The binder covers a mostly helical face of dynein light chain from Steinernema, where hydrophobic side chains lie among charged and polar ones. It is a nanobody, numbered sequentially along its chain rather than by an antibody scheme. All structures and binding effects described here are computed, not measured.

Target: MTVSSPKNKYSLDATELRPMIQKCSMPPEMRDYAVKMSSTFIQRQMTDDDVARELRSAFDQKFGRGWNVIVGRDFGEFVSHFRQRYIFFYVGRSAIVIYKCPS

Starting nanobody: QVQLVESGGGVVQPGRSLRLSCAASGSTDNIYLMGWYRQAPGKQRELVASIYVHSGKTNYADSVKGRFTISRDNSKNTMYLQMNSLKPEDTAVYYCYANALIMSSGWTGSSEKYWGQGTQVTVSS

Folding the sequences together gives this model.
């Protein structure tokens, strides 16, 4: 049987969890930190809540307070009011938004 | 390169307390998780407690819940394990460990695990 259908879409390994950046206004260092940290957390199969909590705390500590993180699958809309402090990306089926609110 | 040094082990009577410390040094900026494993003679190393560096969320093995408390000093690279109501079953070598992000080039999220040399805890009457 030669079925070229997509692989069972849940046979994820480290190679298949590469980040897919959708939108990014962050400087390269901040972007890379967001992406690598998130990829590590998803590979460890942390829950969405734990991923969001650890990412937000890490960003607050490293880049100043005021960060927000959303982790989920099929959310569409978000609002960004601050330049150069926003990223939206996927790791596997996880959608992740990290942004900093003004003040 | 991360170095971990444990201290605080010793011999105590059942029901008493000990506090273990783990000092991290070297390239510690990318550590995101720290914790304690223990190994009794003839047994496999088992997780005792862990703590996420940034959020402070903790996890405990069922056998130590309510008796052990893991904590971390935010101003230092030092983690603690407060061990109360010690039992003979807690006798083991206790190892500090840390997971650190690998920030080398490339897209893959990966981490490296580091271990201390261990500190002996002996609970006997």

At the start, the binder's CDR1 rests on target T40, F41 and R44. CDR2 covers the target from M46 to Q61, and CDR3 runs along target Y33 to T40 and reaches P19. Mutations are always in the binder, and each step is built on and compared with the current lead, initially this starting design.

In this model, Y52F+L101G appears to leave the binder far worse at binding the target. Binder Y52 in CDR2 lies against target M46 and E54, and L101 in CDR3 against target M37 and T40. The variant has no reliable pose. Losing the whole leucine side chain could leave a hollow and loosen the loop, but that cannot be separated from losing the tyrosine hydroxyl. Neither mutation is kept.

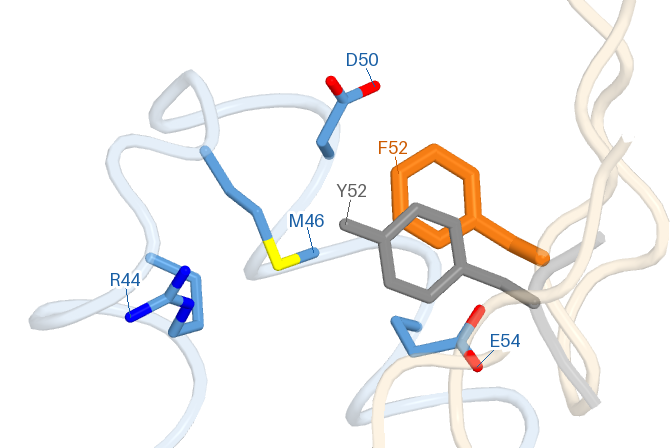
Y52F beside target R44, M46, D50 and E54, with the old side chain in gray, the new one in orange and target residues in blue. Dashes in these pictures mark polar contacts in a single prediction; the text follows the consensus of the predictions, so the two can differ.

The next step, S55F+K57I, greatly hurts predicted binding. In the lead's CDR2, S55 touches target R53 and hydrogen-bonds to target E54, while K57 forms a salt bridge with target D50. The model cannot place the variant with confidence. Hydrophobic replacements probably suit this charged patch poorly, and the pair is dropped.

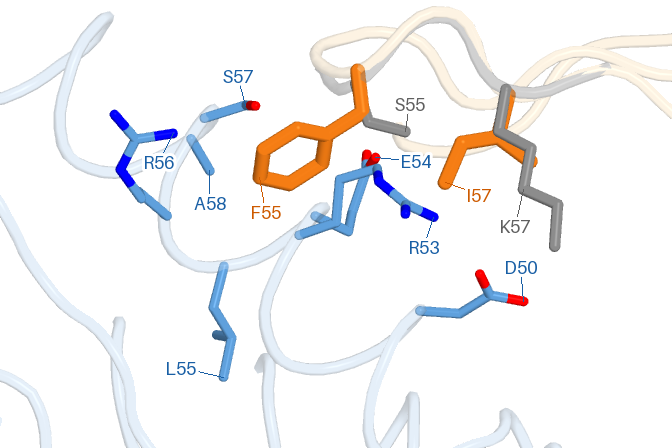
S55F+K57I laid onto the earlier pose, near target D50, R53 and E54.

Y32Q+N99R may render the binder much less potent than the current lead. Binder Y32 in CDR1 sits against target T40, F41 and R44, and N99 in CDR3 only grazes that arginine. No dependable pose emerges. Removing the ring and bringing a positive charge near target R44 are both plausible causes. The starting design remains the lead.

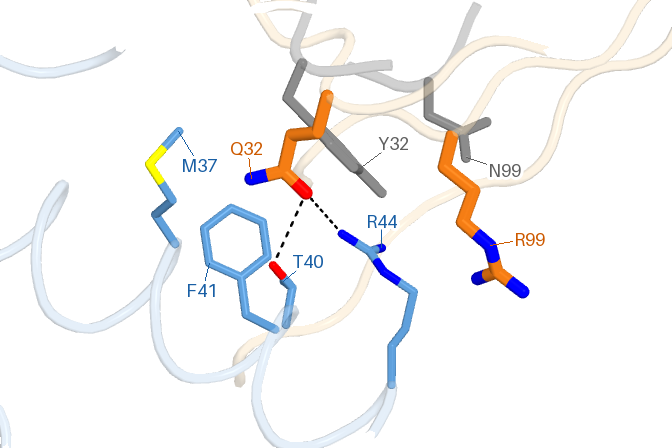
Y32Q+N99R with target M37, T40, F41 and R44.

With H54F+T108V, predicted affinity improves. Binder H54 in CDR2 packs against target E54, S57 and A58, and its side chain hydrogen-bonds to target Q61. Phenylalanine gives up that bond and the packing on target E54, but keeps the backbone bonds to both residues and reaches target M37. In CDR3, T108 only brushes target K36 and Q43, whereas valine settles against target R18. Binder G109 also gains a backbone bond to target S39. Added nonpolar contact could explain the gain at either site, and both mutations enter the lead.

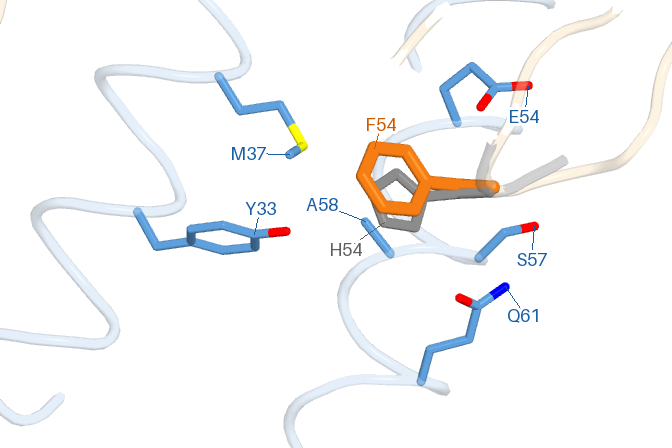
H54F among target M37, E54, S57, A58 and Q61.

For binding to the target, Y32F+T58A is predicted to be beneficial. Binder F32 covers target T40, F41 and R44 just as tyrosine does, suggesting that the hydroxyl is dispensable. Binder position 58 in CDR2 has no lasting contact before or after. Elsewhere, binder Y52 gains packing on target D50, and N99 a hydrogen bond to target R44. The contacts of the mutated residues do not explain the improvement. Both are carried forward.

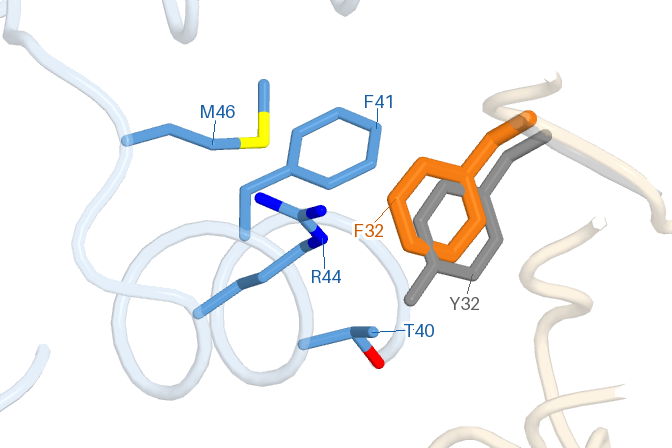
Y32F against target T40, F41, R44 and M46.

The modelled interface after G109S+S111E is plausibly less stable. In CDR3, G109 bonds through its backbone to target S39 and Q43, while serine packs on S39 and hydrogen-bonds to Q43. Binder S111 scarcely meets target T40, and glutamate there makes a salt bridge with target R44. However, binder V108 leaves target R18 and S110 loses its backbone bond to target T40. Despite the new bridge and some added CDR2 packing, the loop seems to fit less well. The lead is unchanged.

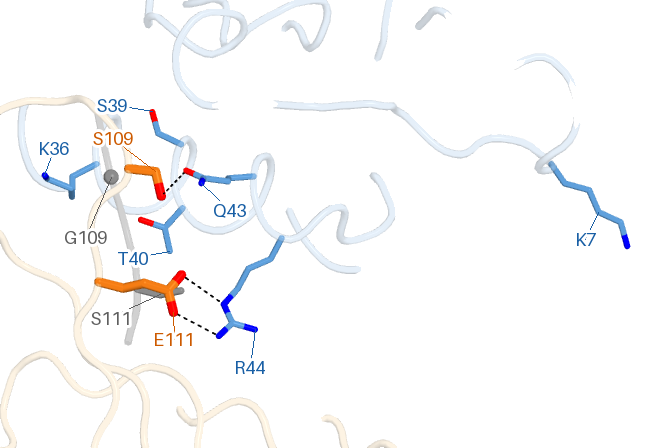
G109S+S111E near target S39, T40, Q43 and R44.

S55N+S104R appears to leave the binder far worse at binding in the model. The nanobody adopts a different pose. In place of serine's contacts with target R53 and E54, binder N55 only skims target H81 and R83. Binder S104 in CDR3 has a backbone bond to target K36, but arginine finds no stable partner. Crowding at position 55 or repulsion from that lysine could be responsible. Neither mutation is retained.

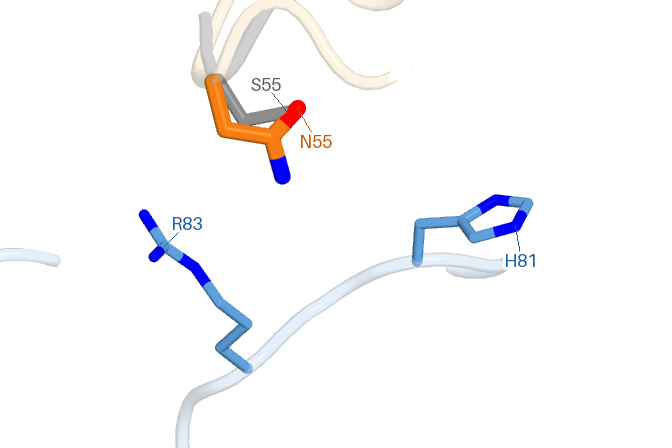
S55N near target H81 and R83, with the old binder laid onto the new pose.

Evaluated next, S104Y+G109S sharply hurts computed binding. Binder Y104 keeps the backbone bond to target K36. S109 trades glycine's bonds to target S39 and Q43 for bonds to the target's K36 backbone and T40. Binder W107 loses target R31 and D32, and V108 again loses target R18, although CDR2 gains contacts with target E54. Both G109S variants thus disturb the neighboring loop, which casts suspicion on the serine without isolating it. The pair is discarded.

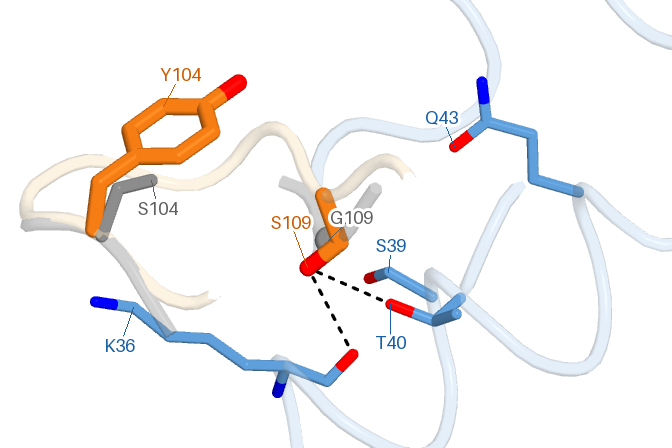
S104Y+G109S with target K36, S39, T40 and Q43.

Y52W+G109D is expected to make the binder less potent than the current lead. Binder W52 still lies on target M46 and E54, but lacks tyrosine's packing and hydrogen bond with target D50. Binder D109 loses glycine's backbone bonds and hardly reaches target Q43. Backbone bonding to target K36 shifts from binder S104 to I102 and S105, and W107 comes away from target I21 and R31. Either the lost hydroxyl or the rearranged loop could account for the decline, and the lead stands.

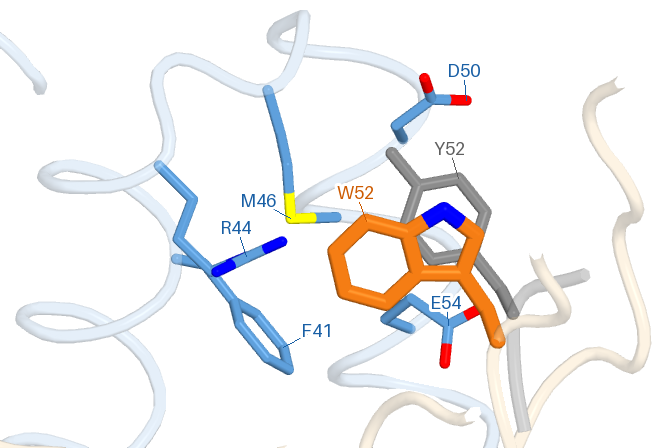
Y52W beside target M46, D50 and E54.

With L101M, modelled affinity improves. Methionine rests on target M37 and T40, as leucine does. Binder Y97 gains a hydrogen bond to target R44, while S110 loses its backbone bond to target T40. The flexible, unbranched side chain may fit this surface more closely, though the contacts alone do not show why. L101M joins the lead.

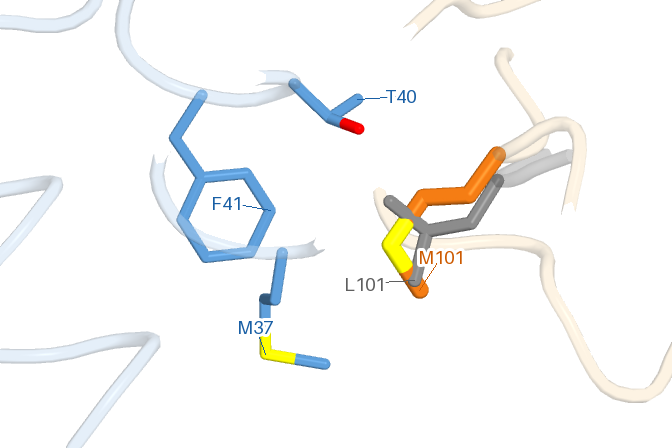
L101M against target M37, T40 and F41.

W107Y+K113E is predicted to be largely inconsequential for binding. Binder W107 in CDR3 spreads over target P19, I21, R31 and V35 and hydrogen-bonds to target D32. Tyrosine loses I21 and the D32 bond but holds the rest, and binder S110 regains its bond to target T40. Binder position 113 stays clear of the target. The smaller ring apparently covers enough of the patch, but with no gain the lead stays.

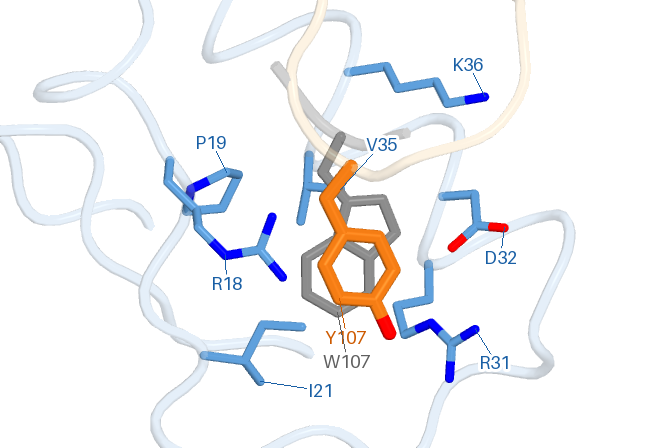
W107Y among target P19, I21, R31, D32 and V35.

After N99D+W107Y, the computed interface is plausibly about as stable as before. Binder D99 turns the hydrogen bond with target R44 into a salt bridge, while Y107 retains only target P19 and V35. Around target R44, binder F32 and Y97 lose contact, S111 gains a hydrogen bond, and K113 brings a like charge close. These gains and losses may cancel. Neither mutation is adopted.

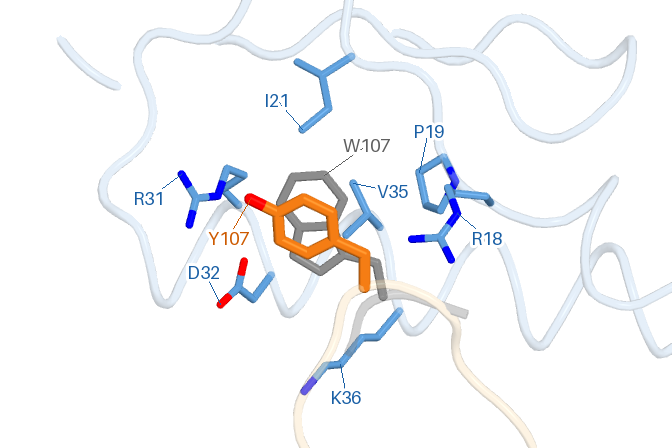
W107Y with target P19, I21, R31 and V35.

On its own, K113E appears to leave the binder no better or worse in this model. Neither lysine nor glutamate at this CDR3 position holds a contact with the target, which probably explains why reversing the charge matters so little. The lead keeps lysine.

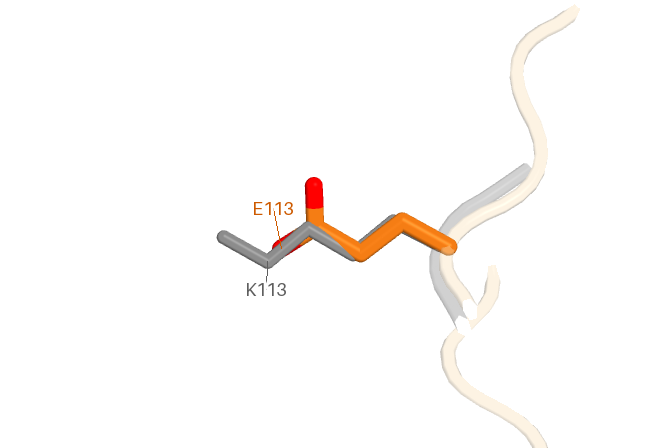
K113E, with no target residue close enough to be drawn.

The single mutation G109R severely hurts predicted binding. Glycine bonds through its backbone to target S39, and with arginine the binder has no convincing pose. Together with the serine and aspartate variants, this suggests that the loop needs glycine's small size or backbone freedom here. Glycine stays.

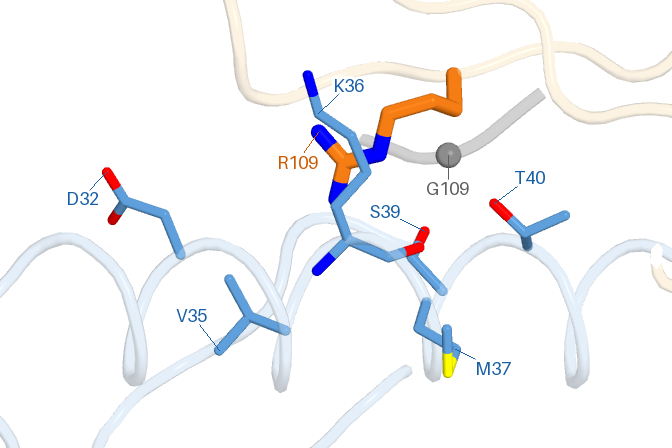
G109R laid onto the earlier pose, near target K36, S39 and T40.

L33A may leave the binder about as potent as the current lead. Binder L33 in CDR1 just brushes target R44, and alanine makes no persistent contact. Binder Y97 and N99 both lose their hydrogen bonds to that arginine, so those bonds seem to contribute little. The mutation is not kept.

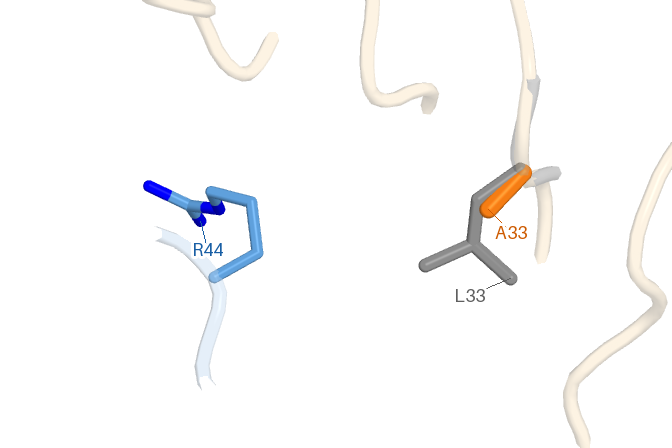
L33A near target R44.

With F32W+S111T, predicted affinity worsens. Binder W32 keeps target T40, F41 and R44 and extends to M46, while position 111 stays at the fringe of target T40. Binder M101 and M103 gain packing, but Y52 loses its hydrogen bond to target D50 and Y97 its bond to target R44. The larger ring may nudge its neighbors out of place, though threonine could share the blame. The lead is unchanged.

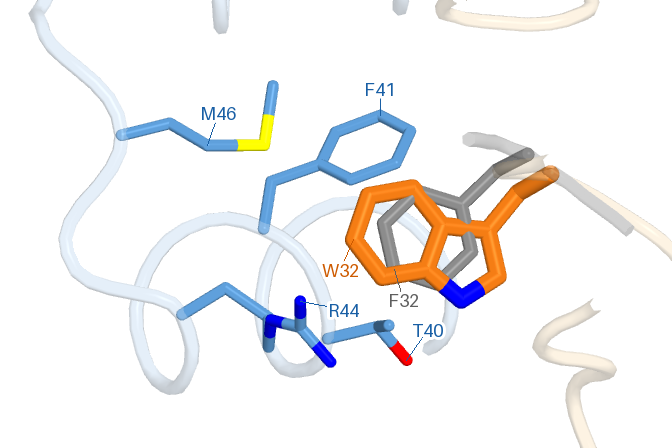
F32W against target T40, F41, R44 and M46.

The best design is Y32F+H54F+T58A+L101M+T108V, which has a confidently modelled interface and is predicted to bind far better than the start.

Final nanobody: QVQLVESGGGVVQPGRSLRLSCAASGSTDNIFLMGWYRQAPGKQRELVASIYVFSGKANYADSVKGRFTISRDNSKNTMYLQMNSLKPEDTAVYYCYANAMIMSSGWVGSSEKYWGQGTQVTVSS

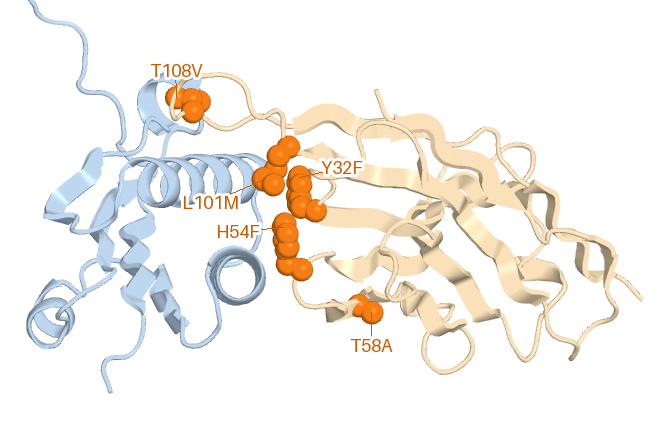
The final complex, with the target in pale blue, the binder in pale orange and side chains that differ from the start as orange spheres.

The predictions favor a hydrophobic center on this target, with phenylalanine at binder 32 over target T40, F41 and R44, phenylalanine at 54 over target M37, S57 and A58, and methionine at 101 over target M37 and T40. CDR3 extends this with tryptophan or tyrosine at 107 on target P19 and V35, and valine at 108 on target R18. Of the retained mutations, only L101M has support from a step of its own.

The charged patch at target D50, R53 and E54 appears to prefer polar partners: tyrosine at binder 52, a small serine at 55 and lysine at 57. Along target K36 and S39, the model favors close backbone contact through binder S104, G106 and G109. The clearest thing to avoid is a side chain at 109. Paired mutations also argue, less firmly, against bulk at 55 or 104, glycine at 101, and glutamine or tryptophan at 32. Binder positions 33 and 113 tolerate the changes tried, and neither variant with a new salt bridge to target R44 improves predicted binding.